Student: A phenylalanine sits amid several arginines on a mostly helical patch of PatD, the heterocyst frequency control protein from Cyanobacteriota.

The target sequence is MTFTATVDALHAYTQQLAQFQGDLGQADILQQAKELQRFFNQTLWPNINQLELSQNQPQWRSAITEMHRHMRLLAVEVNFIQSARQSRTYQQRLGQISHRLEQLQGFTQVLITLCAQ

The starting minibinder, 92 residues long, is SLERFKNLLKLALELGKEPGIDPKEAAELLRKNFKLTVDEVKEILKEEGDKKLVRDYAKVMKEFAKEFAKEGLLEMRDILKESAKELEDAVN

Predicted structure:
Amino acid sequence: MTFTATVDALHAYTQQLAQFQGDLGQADILQQAKELQRFFNQTLWPNINQLELSQNQPQWRSAITEMHRHMRLLAVEVNFIQSARQSRTYQQRLGQISHRLEQLQGFTQVLITLCAQ
Amino acid sequence: SLERFKNLLKLALELGKEPGIDPKEAAELLRKNFKLTVDEVKEILKEEGDKKLVRDYAKVMKEFAKEFAKEGLLEMRDILKESAKELEDAVN
Repeated sequence: MTFTATVDALHAYTQQLAQFQGDLGQADILQQAKELQRFFNQTLWPNINQLELSQNQPQWRSAITEMHRHMRLLAVEVNFIQSARQSRTYQQRLGQISHRLEQLQGFTQVLITLCAQ
Repeated sequence: SLERFKNLLKLALELGKEPGIDPKEAAELLRKNFKLTVDEVKEILKEEGDKKLVRDYAKVMKEFAKEFAKEGLLEMRDILKESAKELEDAVN
């Protein structure tokens, strides 16, 4: 039960990350970030933080620690978007967010791989 | 706006105090983002001549540098002081 719920949450999070990245430069970056943060806090984190693997538990703990850290950094970067006064600055900050989302996708894939052995 | 920038500095202060965050990674994120802010404000100075805006941003950066110093976040303090100096040099 906990394992299946965790795998399902990881796949749902993967799709949300890809959707957010694909919609960058569209409307309402702050709302997209709030929805991602809500899913992370309410669904993903409770599952990945509680799961204990029979093997590779240190790699699991390392990856989830990195994901939590990157989510905190993402929140800050999203808030920097709101202070942009010029389109050029806004676009550069979108690039930073896109890179952060790519890193989150990478860690999520590590977790999915560990679940598959 | 300047008020949104102040709110960002408050969030950055909280990030630097978080025990699970690598202080060097937090400082590097701030360095990259304050460079963007400095470059943007300098471009506005070039295009619009708004020296007051530049001085206001520099003042806020120096005020928050004191807050980072109080928390022992000295690398972040130095980034803000460097950014403020760059803005002040641009108007003088």

How do the two meet?

Tutor: All the structures and binding effects here are predicted by computation, not measured. That phenylalanine is target F80, surrounded by binder L8 from helix 1 and L29, N33 and F34 from helix 2. To one side, the binder's connecting loop meets target R69 and R72. To the other, binder E40 lies against the target loop carrying A84, R85 and Q86. Each mutant is compared with the parent, meaning the best design so far.

Student: What happens with L8M in helix 1, plus E25Y and N33K in helix 2?

Tutor: That mutant underperforms badly in silico. In the parent, L8 touches target N79 and F80, E25 touches L73, and N33 rests on F80 while its backbone hydrogen-bonds to R93. Lysine might be unwelcome near that arginine, but the mutant cannot be placed reliably, and no single swap can be blamed.

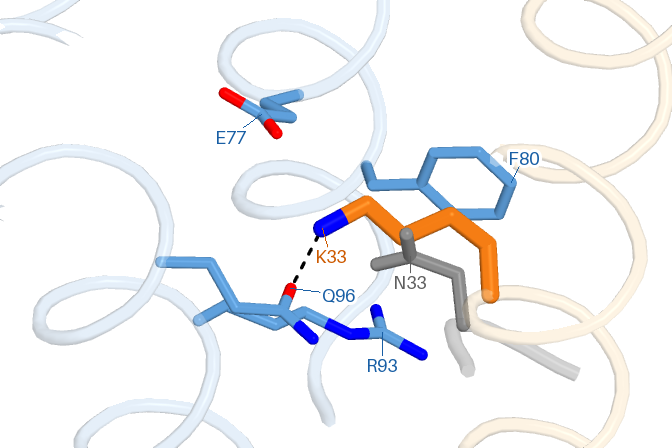
Binder N33K near target E77, F80, R93 and Q96, with the old side chain gray, the new one orange and target residues blue. These views use one predicted model apiece and draw its polar contacts as dashes; the text follows the consensus of the predictions, so the two can differ.

Student: What about T37N, V38I and E40D, all in helix 2?

Tutor: Together they underperform. Parent T37 hydrogen-bonds to target R93, V38 has no consistent contact, and E40 hydrogen-bonds to target T89 and the backbone of R85 and Q86. These polar links may be disturbed, though the mutant's position is too uncertain to tell.

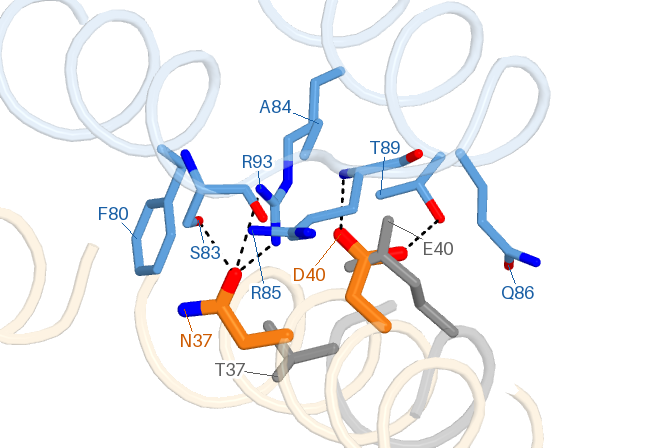
Binder E40D and T37N beside target R85, Q86, T89 and R93.

Student: And R4E in helix 1, D22G in the loop, and E40I?

Tutor: The prediction puts this mutant below the parent, without a dependable binding geometry. Binder R4 and D22 only graze target Q82 and R69, respectively. Isoleucine cannot make the side-chain hydrogen bonds of E40, which is a plausible cause, although the other swaps may contribute.

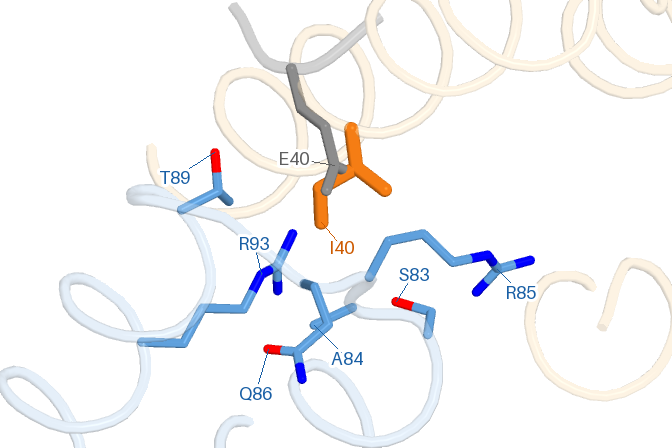
Binder E40I beside target A84, R85, Q86 and T89.

Student: How does E40D fare alone?

Tutor: It roughly matches the parent, which stays. The shorter aspartate still hydrogen-bonds to the backbone of target R85 and Q86, but gives up A84 and T89, and binder Y57 loses its hydrogen bond to R85. A carboxylate that reaches the loop backbone seems sufficient. So E40D by itself does not account for the setback seen alongside T37N and V38I.

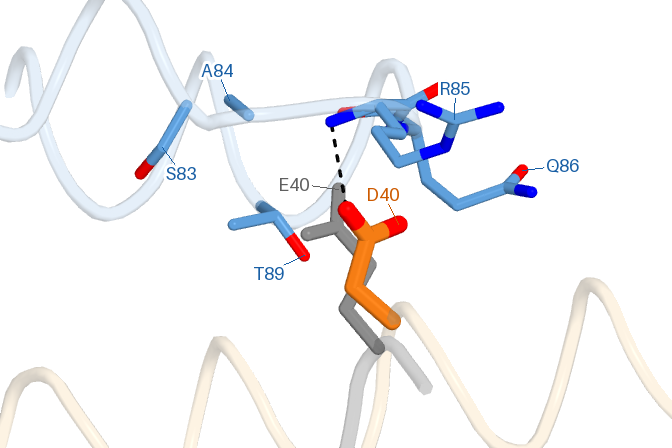
Binder E40D with target S83, A84, R85, Q86 and T89.

Student: Suppose helix 1 takes L11Y and helix 2 takes L29K and F34L?

Tutor: That combination underperforms in silico. Parent L11 lies against target N79, L29 against L73, E77 and F80, and F34 against F80. Adding a charge and removing an aromatic ring could spoil the hydrophobic packing around F80, but there is no trustworthy model of the new contacts.

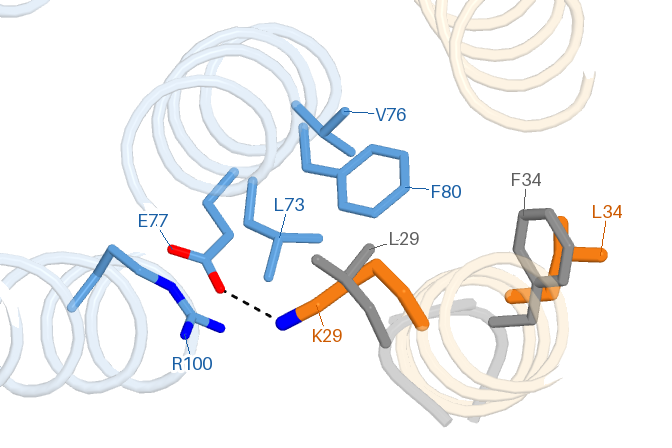
Binder L29K and F34L facing target L73, V76, E77 and F80.

Student: What do L8I, L29I and L36P do?

Tutor: They also underperform, leaving the binding arrangement unresolved. Binder L8 and L29 flank target F80, while L36 in helix 2 meets target Q92 and R93. Proline tends to break helices, and isoleucine branches closer to the backbone than leucine, so either helix shape or packing might suffer.

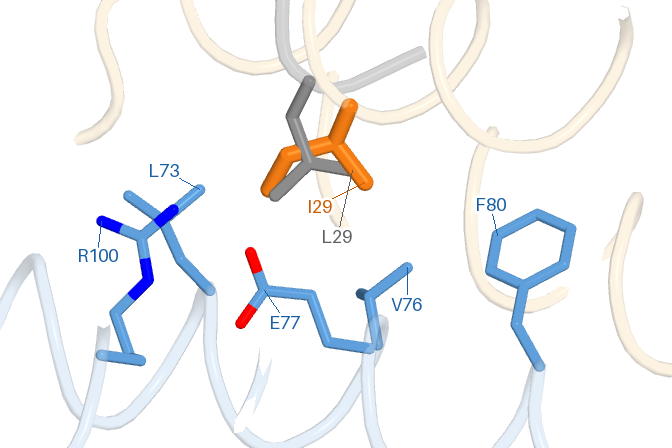
Binder L29I facing target L73, V76, E77 and F80.

Student: What about N33Q in helix 2?

Tutor: It outperforms the parent by a wide margin in silico and becomes the new parent. Glutamine keeps the contact with target F80 and the backbone hydrogen bond to R93, and adds side-chain hydrogen bonds to R93 and Q96. Its extra methylene apparently brings the amide within reach of these partners. In helix 1, binder R4 also gains contact with target S83, and L11 with V76.

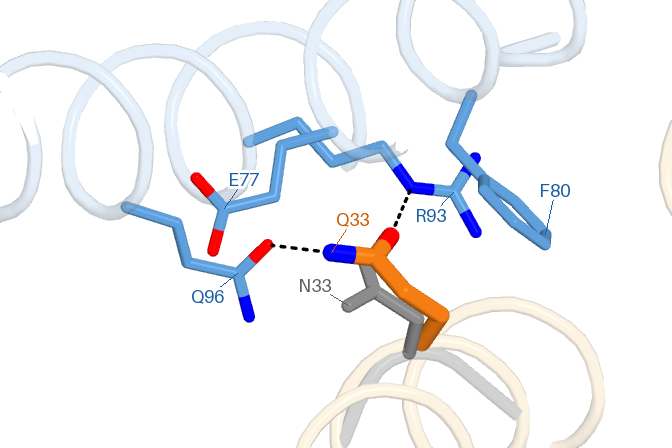
Binder N33Q among target E77, F80, R93 and Q96.

Student: From there, how do R4S, T37W and E40L fare?

Tutor: They fall far short of the parent. Binder R4 had touched target Q82 and S83, T37 had hydrogen-bonded to R93, and E40 had held the target loop. Leucine cannot replace the glutamate's hydrogen bonds, and tryptophan may be too bulky. With no reliable placement, both explanations remain guesses.

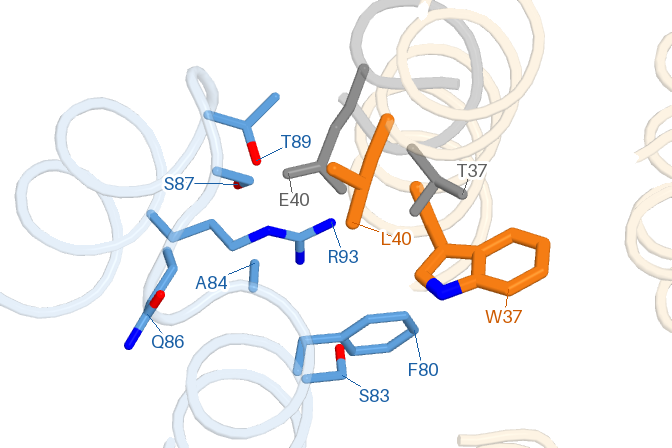
Binder E40L and T37W near target F80, A84, Q86, T89 and R93.

Student: And E18D, in the binder's loop?

Tutor: The computed result is about level, so the parent is kept. Aspartate preserves the salt bridge to target R72, though it no longer nestles against that side chain. Charge may matter more than length here.

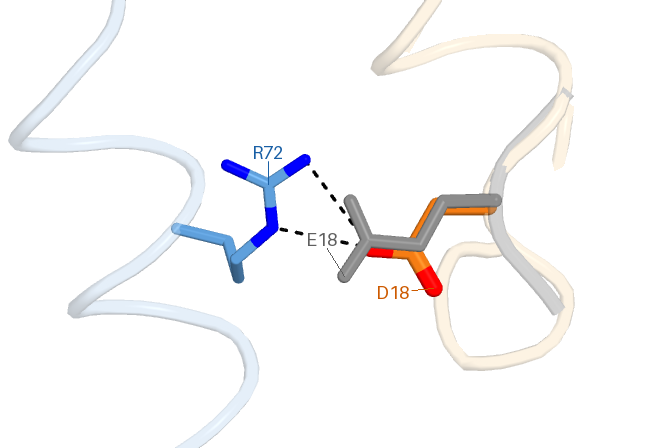
Binder E18D next to target R72.

Student: What does L30F do in helix 2?

Tutor: It underperforms sharply. Leucine touches target F80, and phenylalanine reaches both F80 and V76. Elsewhere, however, binder R4 loses target S83, L15 loses L73, and I21 loses R69. The larger ring may wedge helix 1 and the loop away from the target, so a local gain can come at a wider cost.

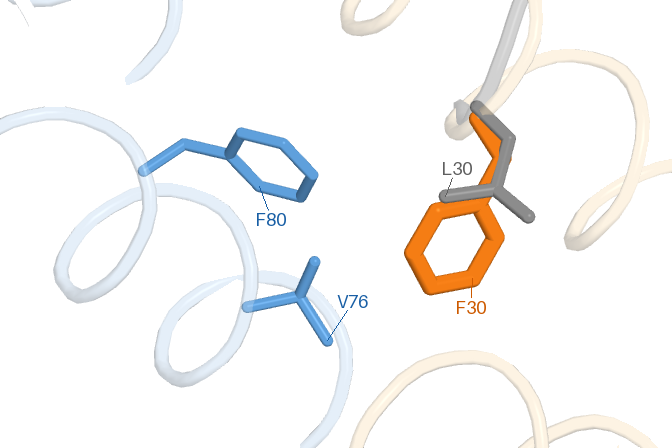
Binder L30F next to target V76 and F80.

Student: How about E25Y on its own?

Tutor: It makes little difference in silico and is not carried forward. Glutamate forms a salt bridge with target R69 and touches L73. Tyrosine lies against both and hydrogen-bonds to R69, while binder L15 loses target L73 and L30 loses F80. The gains and losses seem to balance.

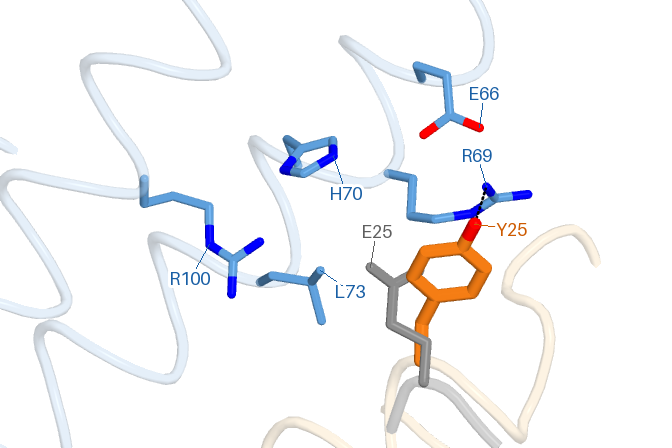
Binder E25Y among target E66, R69, H70 and L73.

Student: And L29T, a turn further along helix 2?

Tutor: This mutant heavily underperforms the parent. Threonine still touches target L73 and E77, as leucine does, but binder R4, L11 and L15 lose their respective contacts with target S83, V76 and L73. Leucine's longer, nonpolar side chain may help seat the neighboring helix. The mutants containing L29K and L29I fit that reading, although they carry other swaps.

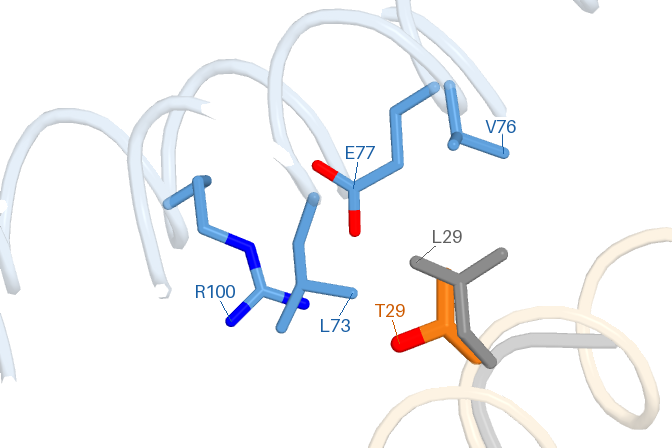
Binder L29T facing target L73, V76, E77 and R100.

Student: What comes of combining R4L, E18D and D22P?

Tutor: The trio outperforms in silico, and all three swaps join N33Q in the parent. Binder L4 touches target Q82 and S83 as arginine did, and D18 keeps both packing and salt bridge with R72. P22 now rests against target R69, where aspartate had no lasting contact, though binder E25 loses target L73 and L30 loses F80. Proline may stiffen the loop, and leucine removes a positive charge near an arginine-rich surface. E18D alone is neutral, but the credit cannot be assigned to any one swap.

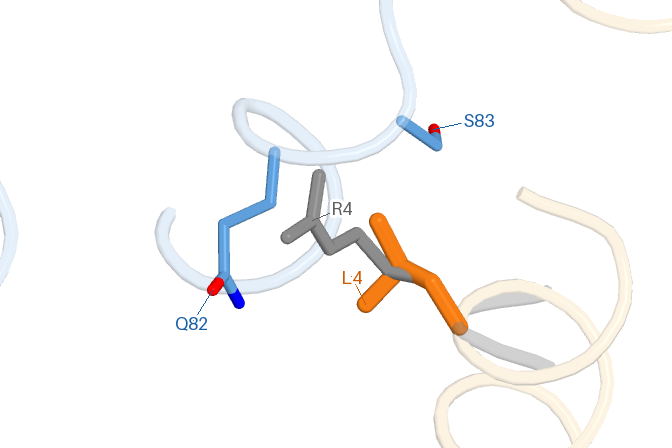
Binder R4L beside target Q82 and S83.

Student: What if this parent takes Q33N?

Tutor: It underperforms by a large margin, so glutamine stays. Asparagine still touches target F80 and hydrogen-bonds to R93 through both backbone and side chain, but the bond to Q96 disappears. Both comparisons of these amides therefore suggest that reaching target Q96 matters.

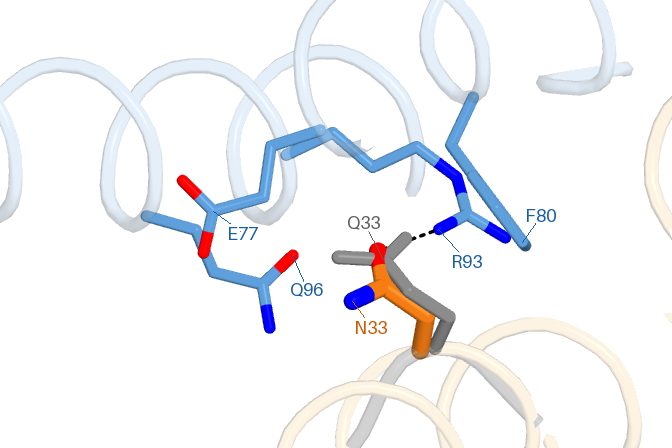
Binder Q33N among target E77, F80, R93 and Q96.

Student: And L15G in helix 1, G20Y in the loop, and E25D?

Tutor: That mutant trails the parent badly. Binder L15 covers target R72, L73 and V76, and glycine keeps none of those contacts. Y20 reaches target H68, and D25 retains the salt bridge to R69. Binder D18 and I21 lose their packing against R72 and R69, while L8, L30 and I44 pick up target S83, F80 and Q86. Replacing a hydrophobic anchor with helix-weakening glycine is a likely cause, but it is not tested alone.

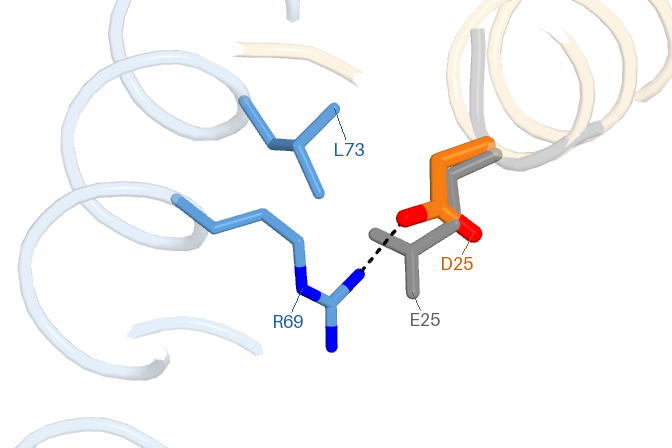
Binder E25D beside target R69 and L73.

Student: What does L8A do in helix 1?

Tutor: It outperforms the parent in silico and is kept. Alanine still touches target N79 and F80. Meanwhile, binder F5 gains contact with target F80, E25 with L73, and I44 with Q86. A small, helix-friendly side chain may let the binder settle more snugly, which is consistent with the poorer showing of the combinations containing L8M and L8I.

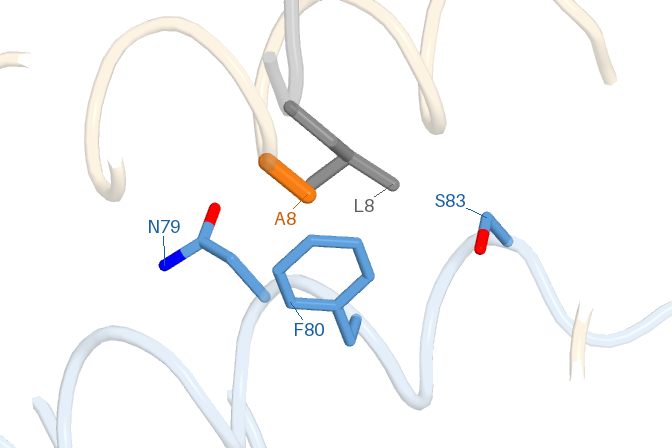
Binder L8A beside target N79, F80 and S83.

Student: Which design comes out best overall?

Tutor: The one carrying R4L, L8A, E18D, D22P and N33Q. It far outperforms the start in silico, and its interface is predicted with confidence.

Its sequence is SLELFKNALKLALELGKDPGIPPKEAAELLRKQFKLTVDEVKEILKEEGDKKLVRDYAKVMKEFAKEFAKEGLLEMRDILKESAKELEDAVN

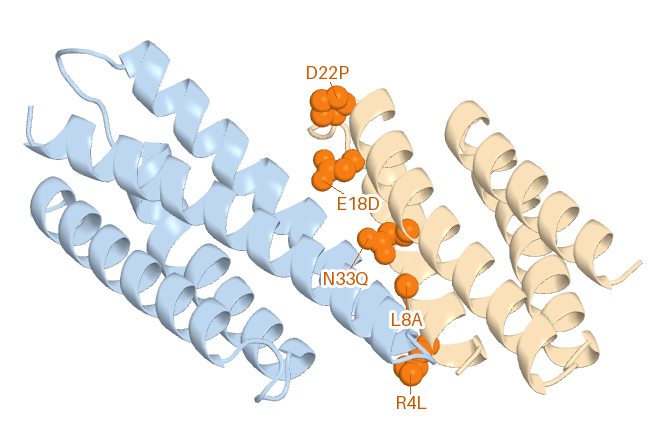
The whole final complex, with the target pale blue, the binder pale orange and side chains that differ from the start as orange spheres.

Student: So what does PatD want from a binder?

Tutor: The predictions favor a close, largely hydrophobic fit over target L73, V76 and F80, supplied by binder F5, A8, L11, L15, L29 and F34. Single swaps support alanine at 8, leucine at 29 and, most strongly, glutamine at 33, long enough to hydrogen-bond to target Q96 as well as R93.

At one edge, either acid at binder 18 pairs with target R72, and glutamate or tyrosine at 25 serves R69. At the other, either acid at 40 holds the backbone of target R85 and Q86, with binder T37 bonding to R93 nearby. Binder L4 and P22 are favored as part of a group.

The predictions argue against phenylalanine at 30, threonine at 29 and asparagine at 33. More tentatively, since these come only in combinations, they disfavor glycine at 15, proline at 36 and a nonpolar side chain at 40.